The target is a bacterial MoaD family protein.

Target sequence: MLIKYFADVRQLSGCEDQPWTKAAPTLRELLEGLGAQHGAGFRERVFSGQELSPTIIILVNGHHVAHLQGLQTKLGPEDTVAIFPMVAGG

Starting nanobody, numbered sequentially along the chain, as is the target: QVQLQESGGGLVQPGGSLRLSCAASGRLSALYLGSWFRQAPGKEREFVAVAGPGGDAAFYADSVQGRFTVSRDDAKNTVYLQMNSLKPEDTAVYYCAIYNPAGPHDWTDYWGQGTQVTVSA

Modelled complex:
Amino acid sequence: MLIKYFADVRQLSGCEDQPWTKAAPTLRELLEGLGAQHGAGFRERVFSGQELSPTIIILVNGHHVAHLQGLQTKLGPEDTVAIFPMVAGG
Amino acid sequence: QVQLQESGGGLVQPGGSLRLSCAASGRLSALYLGSWFRQAPGKEREFVAVAGPGGDAAFYADSVQGRFTVSRDDAKNTVYLQMNSLKPEDTAVYYCAIYNPAGPHDWTDYWGQGTQVTVSA
């Protein structure tokens, strides 16, 4: 699957686009894997406790995850996941 | 209390261009996402494009990448879709959708009524 990062999230990931080939059956597992890779700053940006941070917007194939199954949204190898901050960035 | 009005649809020949507009009435957060979906006859509604805050906060479906450009004019509370190199496969009703954060856990989405785009010789 392909992960796309925007604005200040891009600074935490260190890249604009990233393929992800490791197992990630749900959005939660994907985001936990990305946090393990990119470090605590990334994890703290994306999660608030055990929930998705209210300042992060995630689209799966262009659909906001609030209209899917949230962190339980199932993911596949052909999916594109876009991670946006809620705050307007430079 | 946001209402959306799409305009700019119509009939165009293959290879032609159209610019869709989505004017929002009411107050939007500066952090809203402006998006376009489309629905062809007998098919499910599919994602086309989304514009977020910031200069490079745009994302496109593979089928329109390189041909369509989504943008925002926040002074006019308007989302645009510039459609170039149109193909008959682009024929659909195009819907504007705005995802507006009202608070940390409160996302309200608004949908327009749609505008018809027909690409035929």
């Amino acid at each position: 699957m392909l992960i796309k990062y925007f604005a200040d999230v891009r600074q935490l990931s260190g890249c604009e686009d990233q393929p992800w080939t490791k197992a990630a059956p749900t959005l939660r597992e994907l985001l936990e894997g990305l946090g393990a890779q990119h470090g605590a700053g990334f994890r703290e940006r994306v999660f608030s406790g055990q929930e998705l941070s209210p300042t992060i917007i995630i689209l799966v194939n262009g659909h906001h995850v609030a209209h899917l199954q949230g962190l339980q949204t199932k993911l596949g190898p052909e999916d594109t996941v876009a991670i946006f901050p809620m705050v307007a960035g430079g | 209390q946001v209402q959306l009005q799409e305009s700019g649809g119509g009939l165009v020949q293959p290879g032609g261009s159209l610019r869709l507009s989505c004017a929002a009435s009411g107050r939007l957060s500066a952090l809203y996402l402006g998006s376009w979906f489309r629905q062809a006859p007998g098919k499910e509604r599919e994602f086309v494009a989304v514009a977020g805050p910031g200069g490079d906060a745009a994302f496109y479906a593979d089928s329109v990448q390189g041909r369509f450009t989504v943008s925002r004019d926040d002074a006019k509370n308007t989302v645009y879709l510039q459609m170039n190199s149109l193909k008959p496969e682009d024929t659909a009703v195009y819907y504007c959708a705005i995802y507006n954060p009202a608070g940390p856990h409160d996302w309200t989405d608004y949908w327009g009524q749609g505008t018809q785009v027909t690409v035929s010789a």

All structures and effects described here are computed predictions, and none has been confirmed by experiment.

The first mutant combines V50E in CDR2 with D109T in CDR3. The starting design, which serves as the incumbent, has no reliably modelled position on the target, so neither Val50 nor Asp109 has known partners. The mutant is predicted to bind more loosely. It too lacks a dependable pose, leaving no contacts to explain the effect of adding one carboxylate and removing another.

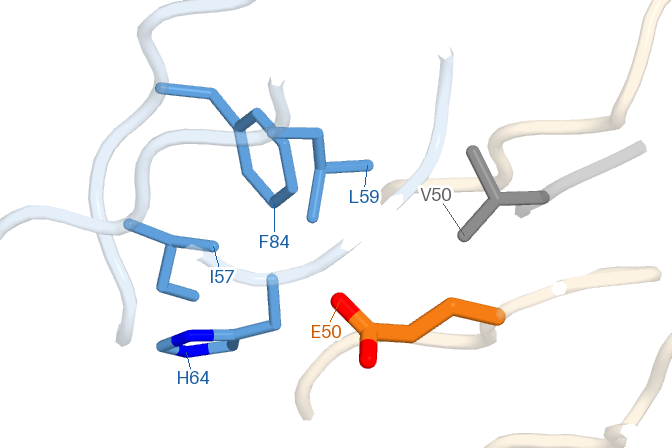
Close-up of V50E with target Ile57, Leu59, His64 and Phe84, showing the old side chain in gray, the new one in orange and target residues in blue. Throughout, dashed lines are the polar contacts of just the one model drawn; the text follows the consensus of the predictions, so the two can differ.

P101M replaces a CDR3 proline that has no assigned contacts. The model marks this as probably a worse binder. The placement of Met101 is equally uncertain, although losing the proline ring may loosen the loop.

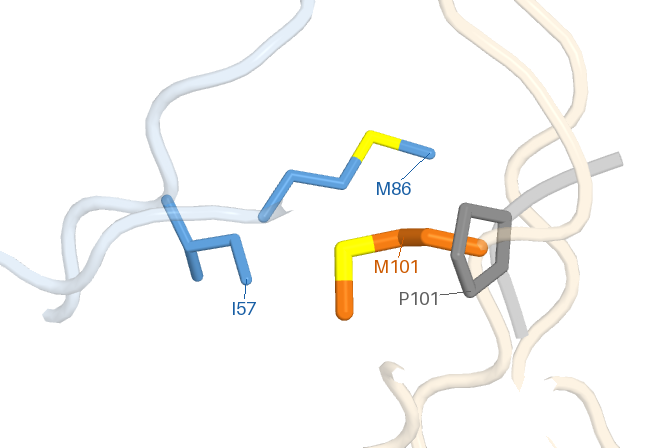
Close-up of P101M with target Ile57 and Met86.

T108Y exchanges a small polar CDR3 residue, also without established partners, for an aromatic one. With this substitution in the binder, predicted affinity falls. The larger side chain yields no trustworthy complex, and the cause of the decline is unresolved.

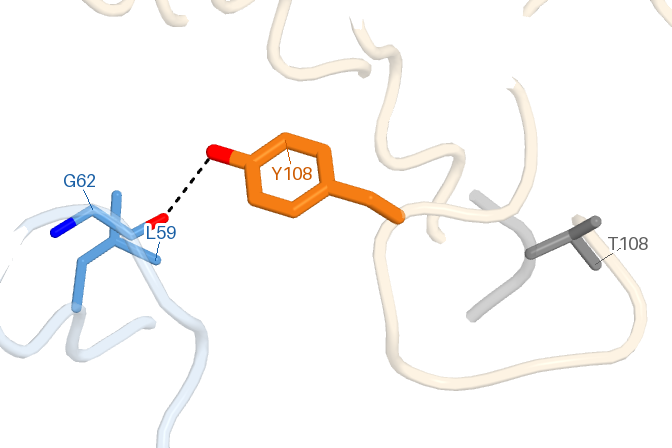
Close-up of T108Y with target Leu59 and Gly62, the old binder laid onto the new pose.

Y99H and P104R alter two CDR3 residues whose positions against the target are undefined. The model suggests that the pair hinders recognition. Neither the imidazole nor the added positive charge finds a dependable partner, and their effects cannot be separated.

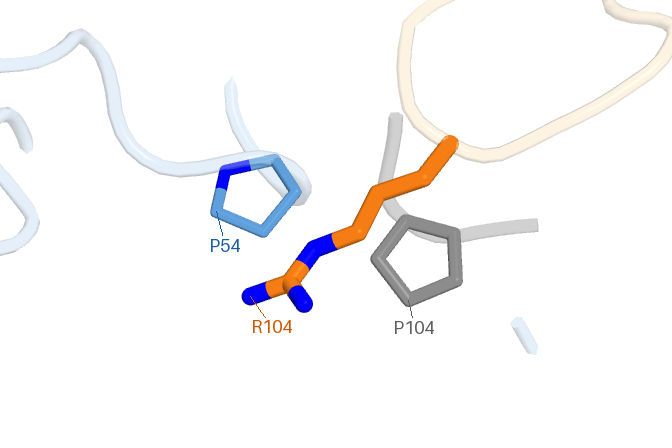
Close-up of P104R with target Pro54.

G54D and A57F enlarge two small CDR2 residues, neither with known contacts. The modelled interface is likely worse than the incumbent's. Docking remains uncertain, so it is unclear whether the charge, the aromatic bulk or the loss of glycine's flexibility matters.

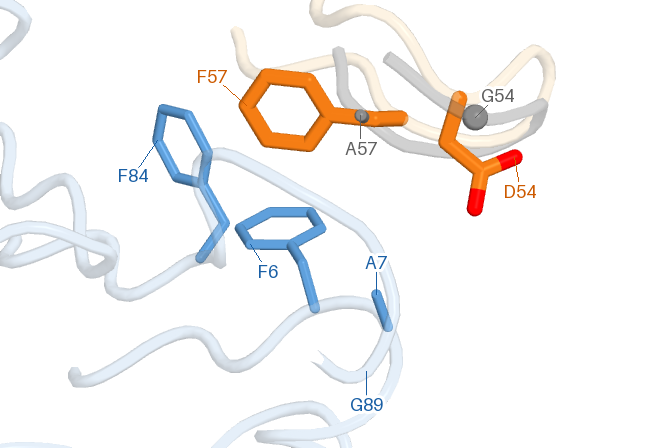
Close-up of A57F and G54D with target Phe6, Ala7, Phe84 and Gly89.

P53K in CDR2 and G103E in CDR3 replace a proline and a glycine that have no defined target neighbours. This mutant is expected to bind less tightly than the incumbent and is again not placed reliably. Both original residues can shape turns, so altered loop geometry is a possible cause.

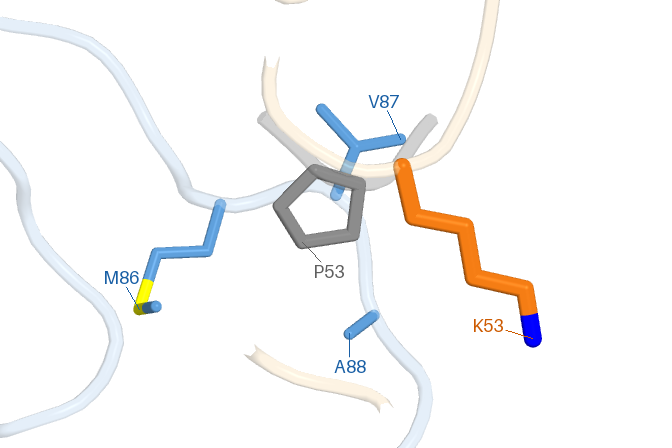
Close-up of P53K with target Met86, Val87 and Ala88, the old binder laid onto the new pose.

L31I in CDR1 and N100D in CDR3 are conservative substitutions at positions with no assigned partners. The prediction is a probably poorer binder. One moves a side-chain branch and the other adds a charge, but no credible interface emerges to account for the result.

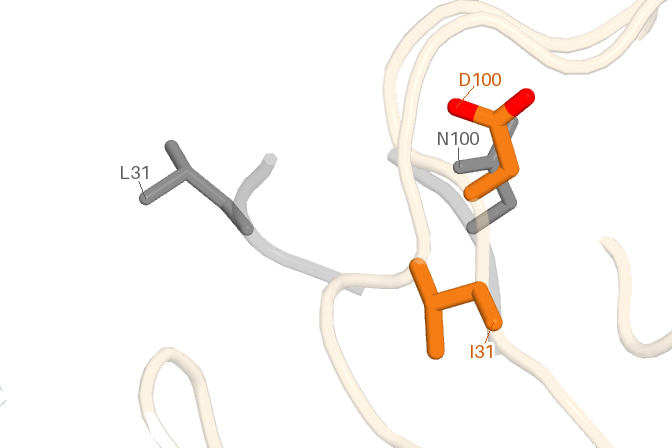
Close-up of L31I and N100D, the old binder laid onto the new pose, with no target residue near enough to draw.

L31R makes the same CDR1 position cationic, while P53A removes a proline from CDR2; the contacts of both old residues are unknown. When the pair enters the binder, computed affinity drops. The pose is still unsettled and offers no explanation, and the starting design remains the incumbent.

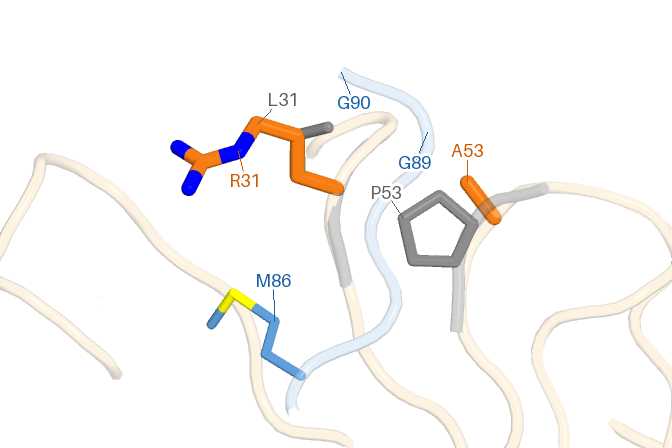
Close-up of L31R and P53A with target Met86, Gly89 and Gly90, the old binder laid onto the new pose.

F59W in CDR2 and Y99D in CDR3 replace two aromatic residues without established contacts. The model suggests that together they greatly enhance recognition, and a well-defined complex appears. Binder Trp59 rests on target strand residues Lys4, Phe6, Leu59, Thr80 and Ala82, and reaches loop residues Asn61 and Gly62. Binder Asp99 hydrogen bonds to target His64 and His67 and also lies against the latter. The broad indole plausibly suits the largely nonpolar strand surface, while the carboxylate can accept hydrogen bonds from the histidines. This mutant cannot apportion the gain between them, and both are carried forward in the new incumbent.

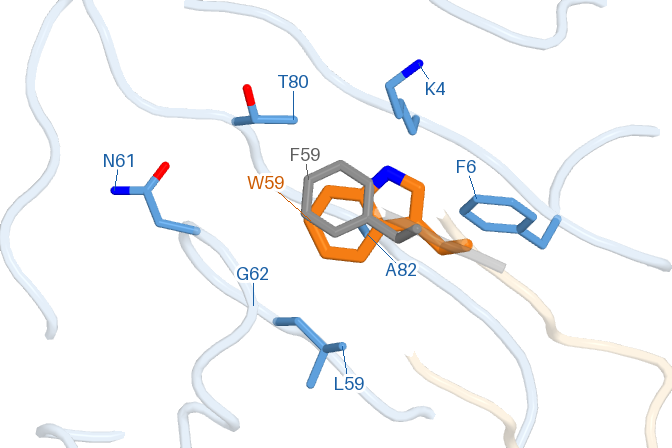
Close-up of F59W with target Lys4, Phe6, Leu59, Asn61, Gly62, Thr80 and Ala82.

G54N and D99N are made next. Binder Gly54 only grazes target Val87, Ala88 and Gly89, whereas Asp99 supplies the hydrogen bonds to the histidines. The modelled interface is likely far worse than the incumbent's, and the defined pose is lost. Asparagine keeps the shape of aspartate without its charge, which may weaken those bonds, but a side chain at position 54 could also crowd the target's C-terminal tail.

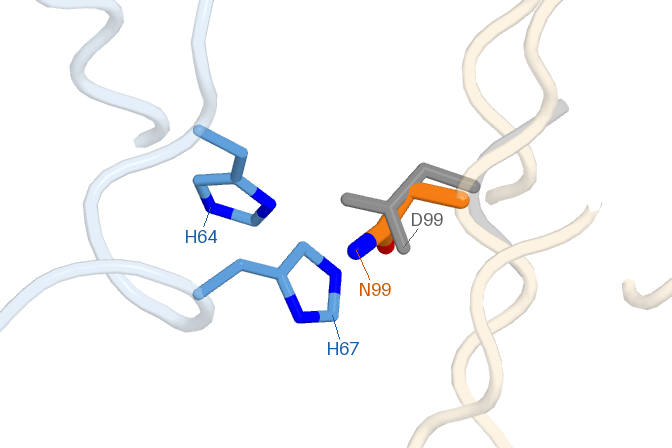
Close-up of D99N with target His64 and His67, the mutant laid onto the earlier design's pose.

L31A and L33P both fall in CDR1. Binder Leu31 lies against target Met86, Val87 and Ala88, and Leu33 against target Ile57 and Phe84. The mutant is predicted to bind much more loosely and can no longer be placed with confidence. Shortening these leucines probably sacrifices hydrophobic contact, and proline may also distort the backbone.

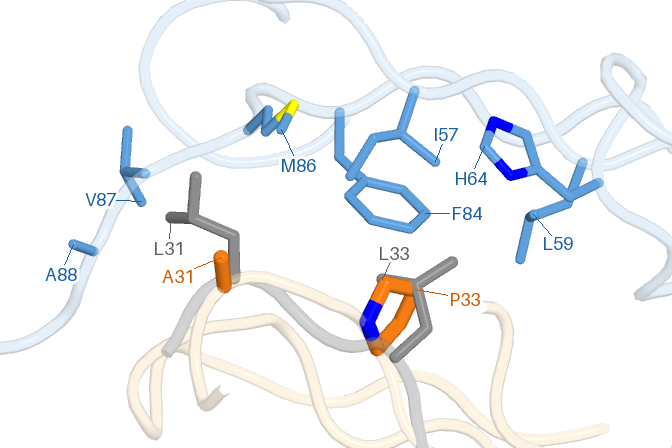
Close-up of L31A and L33P with target Ile57, Phe84, Met86, Val87 and Ala88, the mutant laid onto the earlier design's pose.

D99Y restores the original tyrosine in place of the histidine-binding aspartate, and W107H changes a CDR3 tryptophan that touches target Ile57, His64, Ala66 and Met86. The model rates this as probably a far worse binder, with no reliable pose. Tyrosine lacks the compact carboxylate, and histidine offers less nonpolar surface than tryptophan; either could be responsible. Retaining Trp59 is not enough to hold the modelled complex in this background.

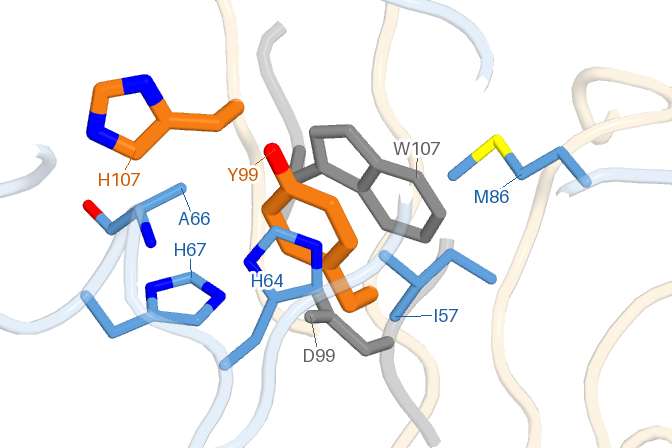
Close-up of W107H and D99Y with target Ile57, His64, Ala66, His67 and Met86.

L33Y and A57D act on a shared patch: binder Leu33 contacts target Ile57 and Phe84, and binder Ala57 also meets Phe84. With both substitutions in place, predicted affinity falls sharply and the docking becomes uncertain. Tyrosine may be too large for the leucine's space, and aspartate would bring a charge against a nonpolar ring.

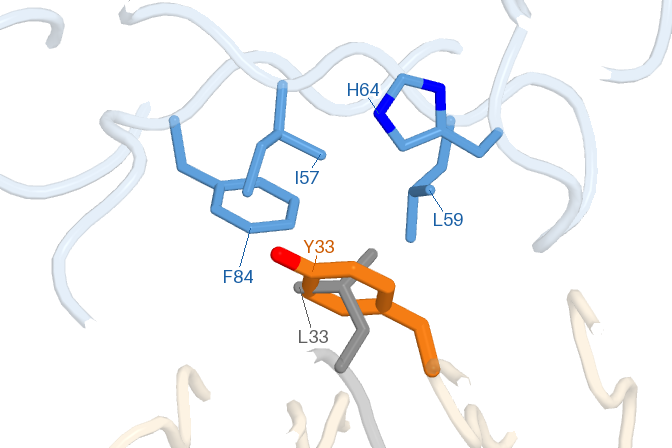
Close-up of L33Y with target Ile57, Leu59, His64 and Phe84.

L31I and W107Y preserve the general character of two residues that flank target Met86. Binder Leu31 also touches target Val87 and Ala88, and Trp107 touches target Ile57, His64 and Ala66. The model suggests that the pair strongly hinders recognition, and no dependable complex remains. Staying aliphatic and aromatic is apparently insufficient, so exact shape may matter at one or both positions.

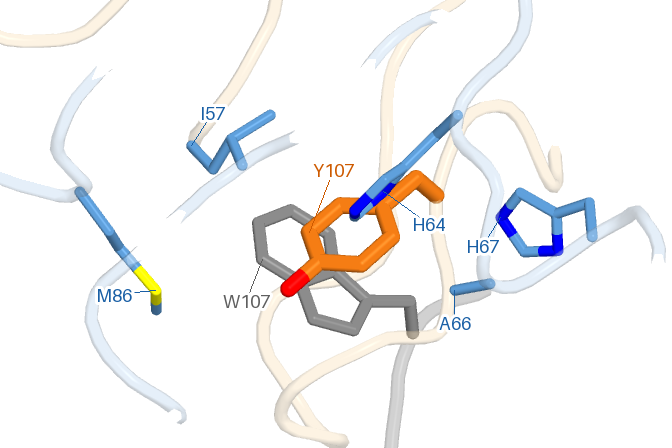
Close-up of W107Y with target Ile57, His64, Ala66, His67 and Met86, the mutant laid onto the earlier design's pose.

A58L and D109E lengthen a CDR2 residue that just brushes target Phe6 and a CDR3 residue that sits against target His67. The modelled interface is likely better than the incumbent's. Binder Leu58 still only skims Phe6, and Glu109 still rests on His67, so the contacts do not explain the gain. The longer acid might fit the histidine more comfortably, but neither substitution is tested alone. Both pass into the new incumbent.

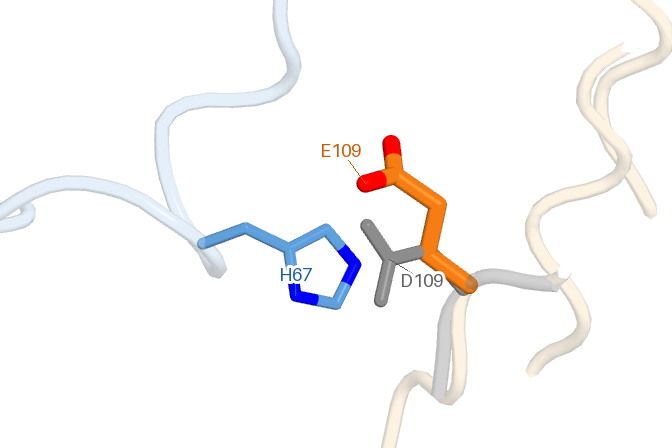
Close-up of D109E with target His67.

A57I replaces a CDR2 alanine that, in the present incumbent, makes only marginal contact with target Phe84. The mutant is predicted to bind more tightly. Binder Ile57 now nestles against target Phe6, Phe84 and Pro85, and binder Pro53 gains contacts with target Ile57 and Phe84. The branched hydrocarbon probably fills space beside these rings and helps seat the loop. Phenylalanine here showed no benefit, though it was paired with G54D in a design lacking a settled pose. A57I is kept, and this mutant becomes the incumbent.

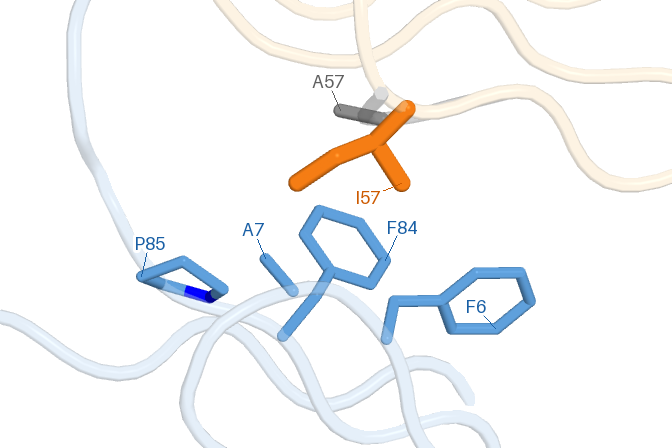
Close-up of A57I with target Phe6, Ala7, Phe84 and Pro85.

W59F returns the original phenylalanine to the position where binder Trp59 covers target Lys4, Phe6, Leu59, Asn61, Gly62, Thr80 and Ala82. The prediction is a probably worse binder, although the pose survives. Phe59 retains Lys4, Phe6, Leu59 and Ala82 but no longer reaches Asn61, Gly62 or Thr80. This single substitution isolates a contribution from tryptophan, most likely its wider coverage, and Trp59 stays.

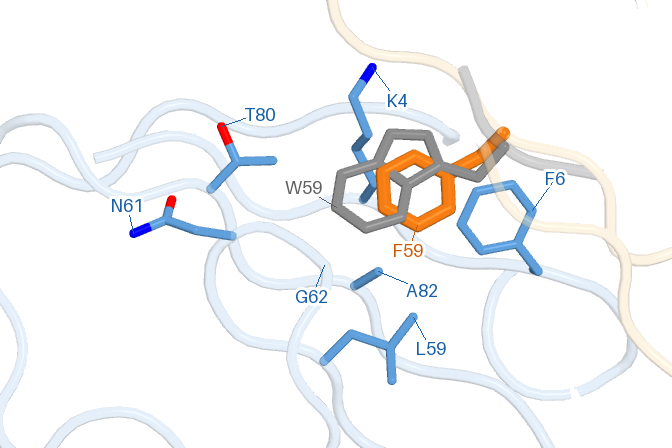
Close-up of W59F with target Lys4, Phe6, Leu59, Asn61, Gly62, Thr80 and Ala82.

L31K and I57E introduce charges at binder Leu31, which lies on target Met86, Val87 and Ala88, and binder Ile57, which lies on target Phe6, Phe84 and Pro85. When both go into the binder, computed affinity drops steeply and the pose becomes unreliable. Their shares are unknown, but each would place a strongly hydrated group on a nonpolar surface, a likely cost also present in the A57D mutant.

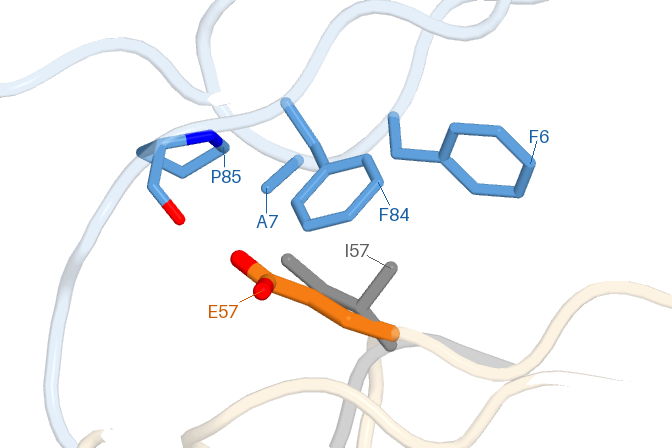
Close-up of I57E with target Phe6, Ala7, Phe84 and Pro85, the mutant laid onto the earlier design's pose.

The best design overall carries A57I, A58L, F59W, Y99D and D109E. It has a confidently modelled interface and is predicted to bind far better than the starting nanobody.

Final sequence: QVQLQESGGGLVQPGGSLRLSCAASGRLSALYLGSWFRQAPGKEREFVAVAGPGGDILWYADSVQGRFTVSRDDAKNTVYLQMNSLKPEDTAVYYCAIDNPAGPHDWTEYWGQGTQVTVSA

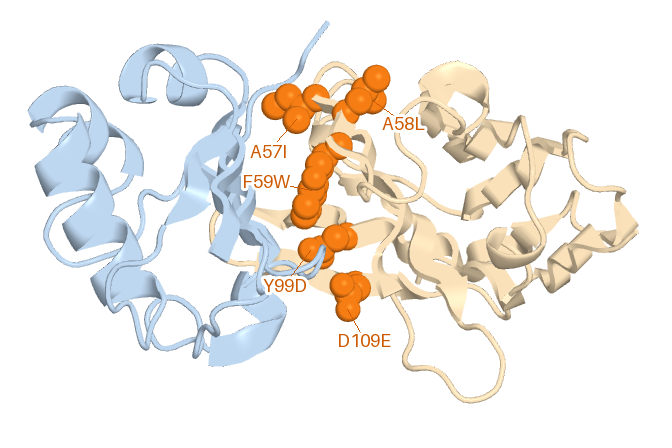
The whole final complex, with the target in pale blue, the binder in pale orange and the side chains that differ from the start as orange spheres.

Against this target, the predictions favor close hydrophobic coverage of the strand surface, with acidic residues beside the histidines. The clearest preferences, each isolated by a single substitution, are tryptophan over phenylalanine at binder position 59, spanning the patch around target Phe6 and Leu59, and isoleucine over alanine at binder position 57, against target Phe6, Phe84 and Pro85. Binder Asp99 hydrogen bonds to target His64 and His67, Glu109 adjoins His67, and Leu58 stays at the edge of the interface; support for these comes from paired substitutions.

The predictions also favor keeping binder Leu31 against target Met86 to Ala88, Leu33 against target Ile57 and Phe84, and the large indole of Trp107 among target Ile57, His64, Ala66 and Met86. Other binder residues complete the modelled interface: framework Phe37 and Phe47 around target Gly62, Val50 on Leu59, Pro53 on Ile57 and Phe84, Asp56 on Gly89, Pro101 on Met86, and Pro104 and His105 on Pro54.

On the evidence of paired substitutions, the changes to avoid are charges at binder positions 31 and 57, reshaping the leucines at 31 and 33, smaller rings at 107, a side chain at 54, and loss of the carboxylate at 99. The predictions favor nonpolar side chains of fitting shape on the target's nonpolar patches, and a compact acid where its histidines can supply hydrogen bonds.